# Side-chain changes in a minibinder against a Bacillaceae DUF3846 protein

A protein surface that mixes hydrocarbon with charge poses a difficult chemical problem. A binder must cover the nonpolar groups while leaving nearby charges either paired or open to water. The site considered here, on a DUF3846 domain-containing protein from Bacillaceae, was of this kind: a helix carrying leucines, a phenylalanine and acidic residues lay beside strands bearing both positive and negative side chains.

Target sequence, which may represent a single domain of the protein: MQKTMKKAGKGLSIEFNLDESKFKESIVDIPAEADYKTYNSIIGSQSIDIVEFNEQYDIVVDDEGLLVSRNPIIRVHTPYGTVDLAGKLLFLRRVDTDEGISSSGMNPGEVLELLFKLDSNIELIGVCNL

Starting minibinder, 78 residues: NDDDDWTAEDFAKFINETLIPFYEKQKDKFSEEIREELQDQLKELYEYADERIGGDLDDDEAIPMVMKFRNKLLDNKQ

Here is the predicted structure of the unmutated complex.
């Protein structure tokens, strides 16, 4: 069996701007050797959680995002049901490696596919009040 | 390069199979002026792909062009 390797590529970052009442999308570079330090830097966290969006994509999010005052809470509709996540969301390719499931940068087609898929699959449901 | 490369043909298919249906589903919600502007952007995207048939795309050009179209459509959606 040929194993899937992590590759350099793009990540899709999604956040909600409370002042504009809009989701904002950013496309960021993801090096092949990216790890949780890279992801923490991108989403502005100290610890990440990785949530499966579907068989093809993962969401990286602040593991303690619900503890951040005034953090937007975003409901994501997945094939497995809904999940409620706080803060900035980083979408990456889901890869099955010899060392387990991991995350990787995406190619342009994957970024664009996600962008049009997420249009109807994310919604703001609240703001963290601490 | 490899199996992750995105070609002009792939982009043309994306325009035809994703962008155009996305616009067509919603076009009646826009003024004639906005519809004409969105159609001009779709034509620009298609011409970009057509001019590059047989080669690879420049990601730094193609992605912003799609984002411009998407943002204009969504900013004018009711």
């Amino acid at each position: 069996m040929q194993k899937t390797m992590k590759k350099a590529g793009k990540g899709l970052s999604i956040e909600f701007n409370l002042d504009e009442s809009k989701f904002k999308e950013s496309i960021v570079d993801i090096p092949a050797e990216a790890d949780y330090k890279t992801y923490n830097s991108i989403i502005g966290s100290q610890s990440i959680d990785i949530v499966e969006f579907n068989e093809q994509y993962d969401i990286v999010v602040d593991d303690e995002g619900l503890l951040v005052s005034r953090n937007p809470i975003i409901r994501v509709h997945t094939p497995y049901g809904t999940v409620d996540l706080a803060g900035k969301l980083l979408f990456l390719r889901r890869v099955d490696t010899d060392e387990g499931i991991s995350s990787s940068g995406m190619n342009p087609g994957e970024v664009l596919e996600l962008l049009f898929k997420l249009d109807s699959n994310i919604e703001l449901i609240g703001v963290c009040n601490l | 390069n490899d199996d992750d490369d995105w070609t002009a043909e792939d982009f043309a298919k994306f325009i035809n199979e994703t962008l155009i249906p996305f616009y067509e589903k919603q076009k009646d919600k826009f003024s004639e002026e906005i519809r004409e502007e969105l159609q001009d952007q779709l034509k620009e995207l298609y011409e970009y792909a057509d001019e590059r048939i047989g080669g690879d795309l420049d990601d730094d050009e193609a992605i912003p062009m799609v984002m411009k179209f998407r943002n204009k459509l969504l900013d004018n959606k009711q």

All structures and binding outcomes described here came from computation, and none was measured experimentally.

In the starting model, the binder's first and third helices met the target helix around L112, L115 and F116, while its N-terminal loop reached target K7, R93 and P108. Each trial was made on the best design so far and compared with it. Mutations always refer to the binder.

## 1. D75S

Binder D75, in the third helix, only grazed target K22. With serine in its place, the design scored about level with the starting sequence, which was retained. S75 had no persistent contact with the target, and the aspartate's marginal one had apparently contributed little.

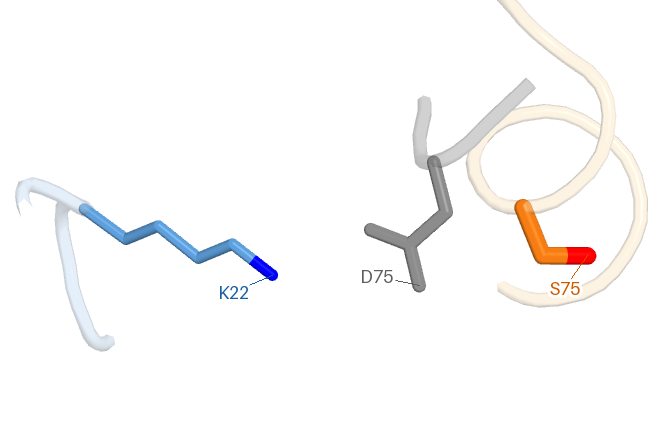
D75S near target K22, with the old side chain in gray, the new one in orange and target residues in blue. Throughout, dashed lines are the polar contacts of just the one model drawn; the discussion ignores those that don't recur across predictions.

## 2. L19W

In the binder's first helix, L19 rested against target F116. The tryptophan variant scored far below the starting design and was discarded. No reliable model of the complex emerged, so its contacts could not be read. The indole may have been too bulky for a space shared by several binder side chains around F116.

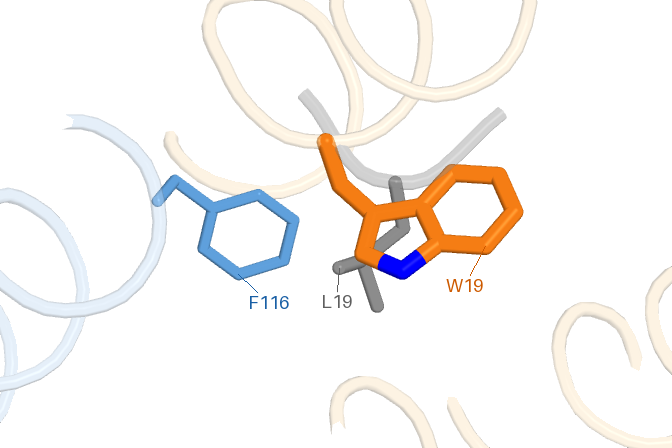
L19W and target F116.

## 3. R70F

Binder R70, in the third helix, formed salt bridges with target E25 and D119 and lay against L115 and F116. Changing it to phenylalanine produced a design that scored far above the start and became the best so far.

F70 packed against target E25, L115 and F116. Elsewhere, binder F14 gained contact with target E113, M67 with I27, and F69 with F116, while binder D4 lost its salt bridge to R93. An aromatic ring probably covered this largely nonpolar patch better than a charged group did, enough to outweigh the lost ion pairs.

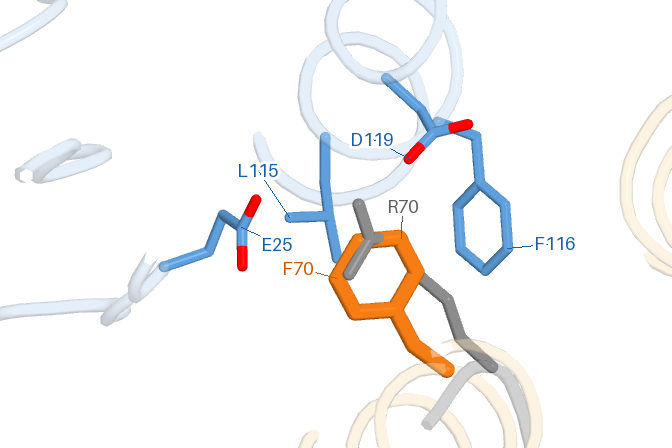
R70F among target E25, L115, F116 and D119.

## 4. F69T

The neighboring binder residue, F69, now touched target F116. Threonine at this position scored far below the R70F design and left the binder without a dependable placement. A small, β-branched side chain presumably could not replace the ring's packing, and it may also have weakened the third helix.

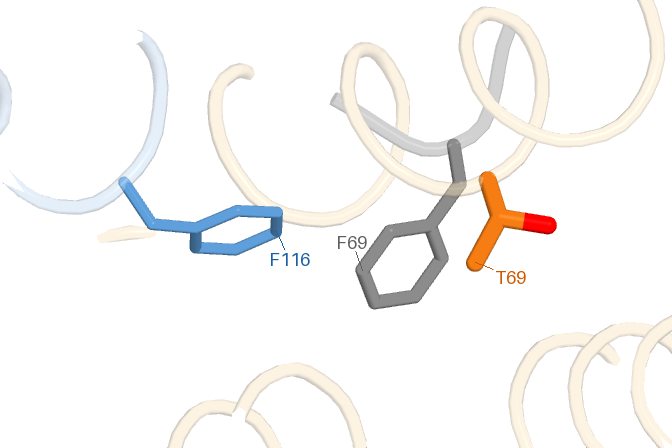
F69T beside target F116.

## 5. M67I

Binder M67 reached from the third helix to target I27 and L115, linking a strand and a helix. The isoleucine variant fell far below the best design so far, and its binding position could not be modelled with confidence. Because both residues are nonpolar, shape was the likely cause: isoleucine is shorter and branches close to the backbone.

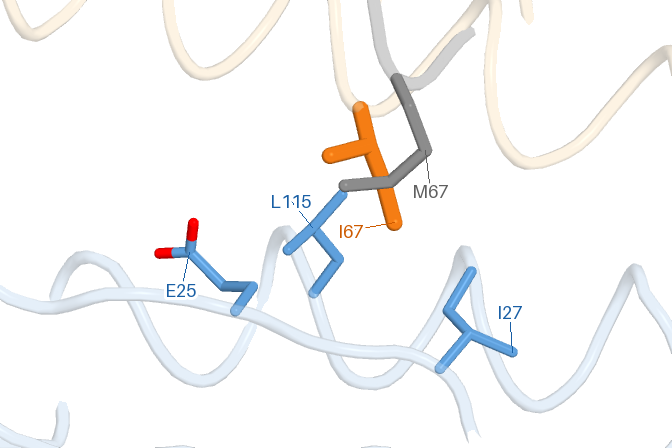
M67I with target E25, I27 and L115.

## 6. I63L

One helical turn earlier, binder I63 packed against target K10, P108 and L112. Its isomer leucine scored far below it, and I63 stayed.

L63 kept all three partners and added target I27. Binder D60 also gained a salt bridge to target K10, and M67 touched E25, but the contacts of binder F14 with E113 and of F69 with F116 disappeared. Moving the branch point may have shifted the binder on the target helix, although the contacts alone did not explain so large a drop.

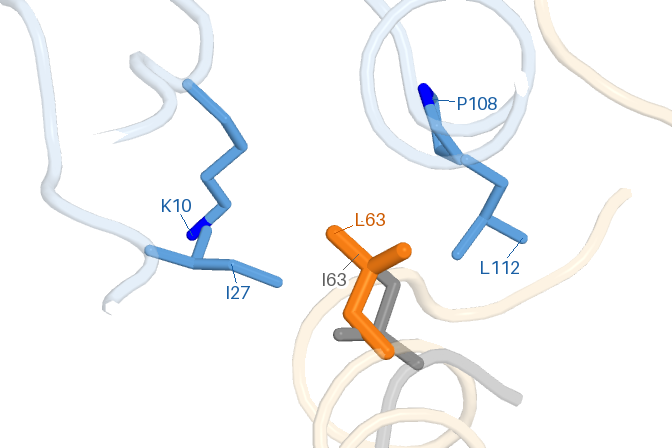
I63L with target K10, I27, P108 and L112.

## 7. F70S

Binder F70, which lay across target E25, L115 and F116, was changed to serine. The result scored far below the phenylalanine design and yielded no trustworthy complex. Serine was probably too small to cover a surface that both arginine and phenylalanine had reached.

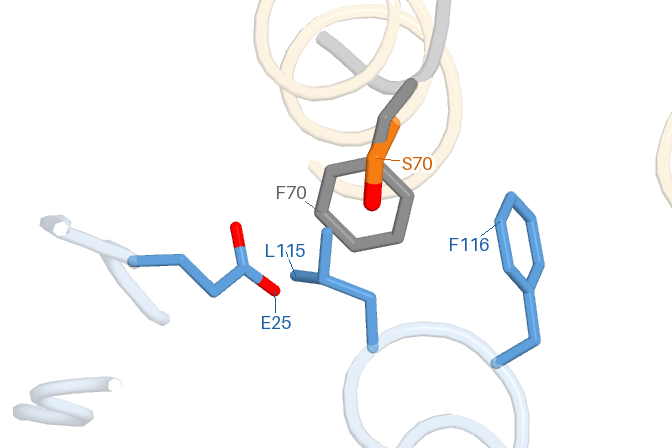
F70S facing target E25, L115 and F116.

## 8. M67E

Glutamate replaced binder M67, the residue in contact with target I27 and L115. This design scored far below the best so far, with no well-defined bound arrangement. Glutamate has roughly the reach of methionine, but it would have brought a carboxylate against nonpolar residues and near target E25, both probably costly.

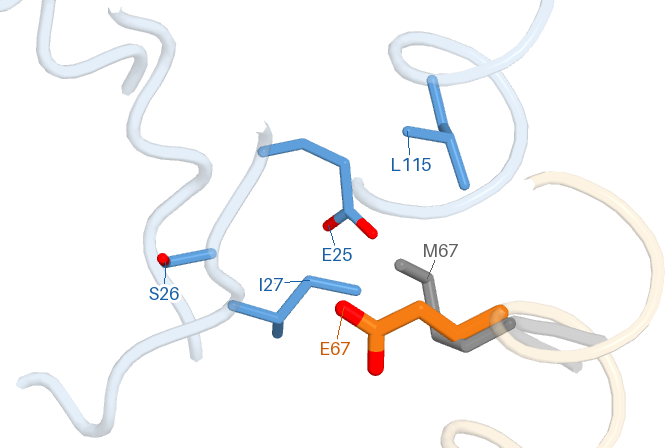
M67E with target E25, S26, I27 and L115.

## 9. F70N

Asparagine was substituted for binder F70, whose ring contacted target E25, L115 and F116. The variant scored far below its parent and could not be placed reliably on the target. As with serine, a short polar side chain seemed unable to stand in for a broad packing surface.

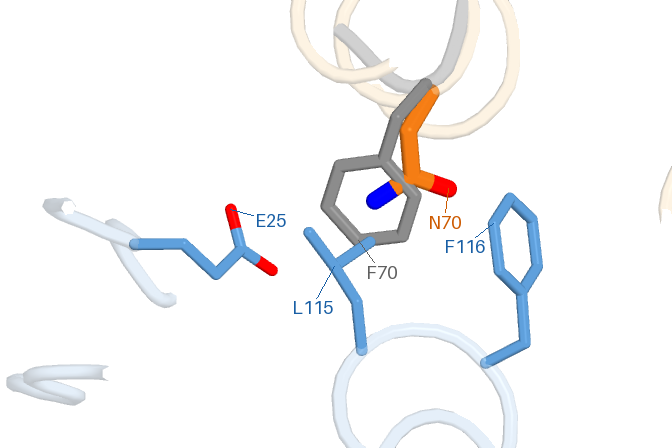
F70N near target E25, L115 and F116.

## 10. M67Q

Binder M67, still packed against target I27 and L115, was changed to glutamine. Far below the best design so far in score, this variant also lacked a credible model of the complex. Since the neutral amide fared as poorly as the acid, charge alone could not explain the pattern. Taken with the isoleucine result, it suggested that the position needed a side chain that was long, flexible and nonpolar all at once.

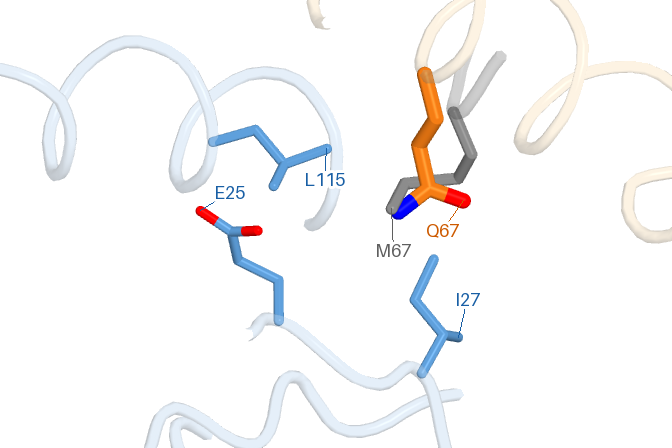
M67Q with target E25, I27 and L115.

## 11. L74K

Toward the end of the binder's third helix, L74 made only glancing contact with target E25 and D119. Lysine scored above leucine, and the mutation was carried forward alongside R70F.

K74 lay along target E25, formed a salt bridge with it and donated a hydrogen bond to the backbone of target F23. Binder F70 additionally came into contact with D119. The lysine probably suited this acidic edge, restoring a positive partner that E25 had lost with R70F while leaving the ring in place.

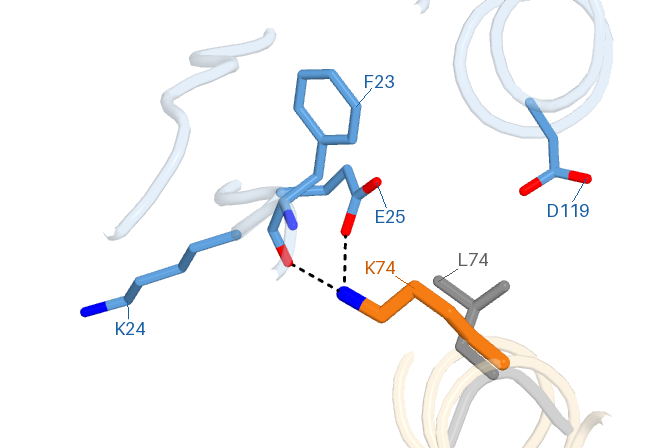
L74K with target F23, K24, E25 and D119.

## 12. V66I and K74E

Two mutations were made together in the third helix. Binder V66 had packed against target L112 and F116, and K74 had engaged E25 and the F23 backbone. The double mutant scored far below the best design so far, and neither change was kept.

I66 touched the same residues as valine had. E74 lost the lysine's interactions and put a negative charge close to target D119. The charge reversal was the more evident liability, but crowding by isoleucine could not be excluded because neither mutation was tried alone.

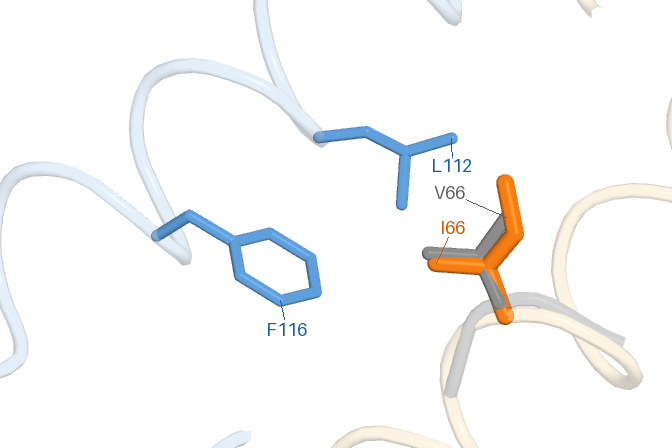
V66I against target L112 and F116.

## 13. I63K

Binder I63, at this stage in contact with target K10, I27 and L112, was replaced by lysine. The design scored far below its parent, and no convincing binding geometry was found. Lysine would have placed a positive charge near target K10 and among nonpolar groups. Given that leucine had also fared badly, the particular shape of isoleucine probably mattered as well.

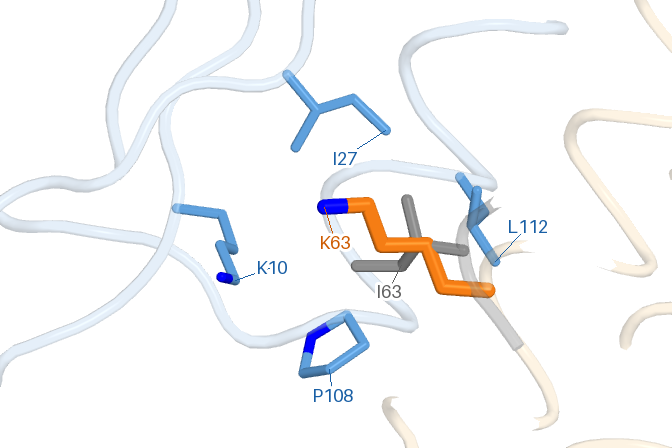
I63K with target K10, I27, P108 and L112.

## 14. T18N

In the binder's first helix, T18 leaned on target F116. Asparagine scored below threonine, though less severely than the mutations in the preceding two trials, and was not adopted. N18 merely brushed target E113 and F116. Threonine's methyl group likely gave the aromatic ring a better packing partner than an amide did.

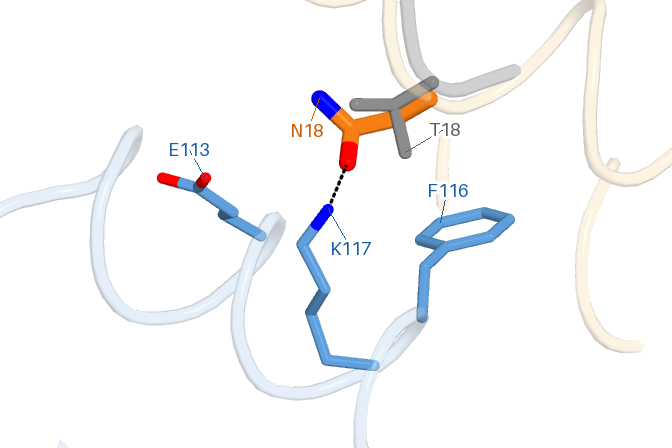
T18N near target E113, F116 and K117.

## 15. W6Y

Binder W6, in the N-terminal loop, covered target P108, G109 and L112 at the beginning of the helix. With tyrosine here, the design scored above the previous best and replaced it.

Y6 kept P108 and G109 but no longer reached L112. Meanwhile, binder T18 gained a hydrogen bond to target E113, and binder D60 a salt bridge to K10. The smaller ring may have let the binder settle into these interactions. The D60 pairing was unlikely to be a sufficient explanation, as it had also appeared with I63L.

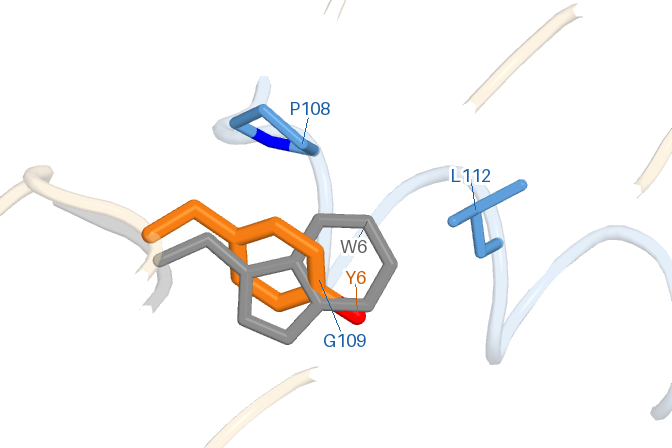
W6Y over target P108, G109 and L112.

## 16. D28G and K77R

Binder D28, in the first helix, had no lasting target contact, whereas K77, in the C-terminal loop, formed a salt bridge with target D119. Mutated together to glycine and arginine, they gave a design that scored above the best so far, and both changes were kept.

G28 remained out of contact, and R77 preserved the salt bridge. Arginine might have paired more favorably with the carboxylate, or glycine might have acted through the binder's own conformation. The contacts did not account for the gain, and neither mutation could be credited individually.

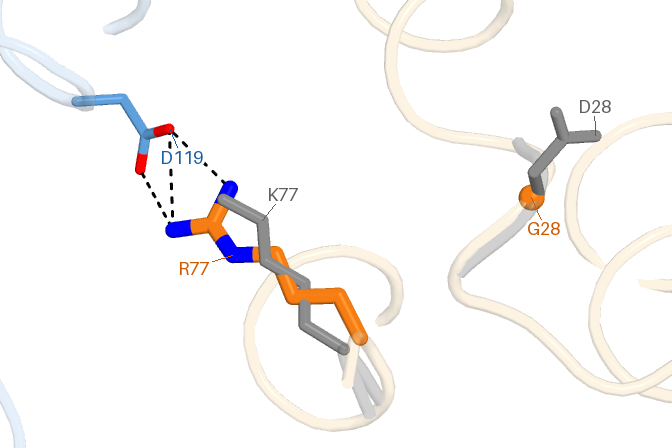
The D28G and K77R variant, shown with target D119.

## 17. D3Y

Binder D3, in the N-terminal loop, made no consistent contact with the target. Tyrosine scored about the same as aspartate, so the design was left unchanged. Y3 only skimmed target N107, suggesting that the position was too peripheral for an added ring to matter.

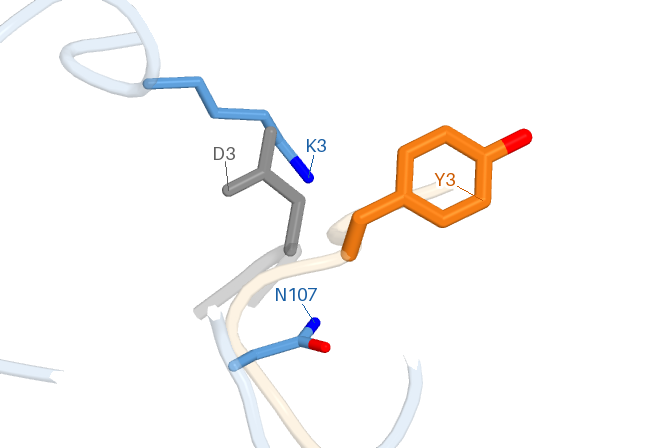
D3Y with target K3 and N107, the earlier binder superimposed on the new pose.

## The resulting design and the target's preferences

The best design overall came from trial 16 and carried W6Y, D28G, R70F, L74K and K77R. It scored far above the start, and its interface was predicted with confidence.

Final sequence: NDDDDYTAEDFAKFINETLIPFYEKQKGKFSEEIREELQDQLKELYEYADERIGGDLDDDEAIPMVMKFFNKLKDNRQ

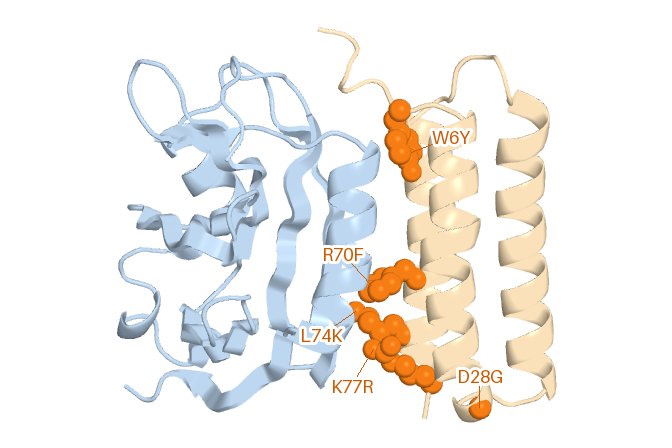
The whole final complex, with the target in pale blue, the binder in pale orange and side chains that differ from the start as orange spheres.

The predictions favored close nonpolar packing over target I27, L112, L115 and F116. On the binder's third helix, this meant a β-branched isoleucine at 63, a flexible methionine at 67 and aromatic rings at 69 and 70, with V66 between them. From the first helix, they favored leucine over tryptophan at 19 and threonine over asparagine at 18. Binder F14 and F22 also packed against target F116 but were never varied.

At the edges, the models favored tyrosine at binder position 6 over target P108 and G109, and positive side chains facing the acids: K74 toward target E25 and R77 toward D119. Binder positions 3 and 75 tolerated the changes tried, although D75 paired with target K22 in the final model.

The predictions argued against small polar residues at binder positions 69 and 70, polar or charged ones at 63 and 67, extra bulk at 19, and probably an acid at 74. They also disfavored I63L and M67I, so matching this target's nonpolar surface appeared to require the right shape as well as the right chemistry.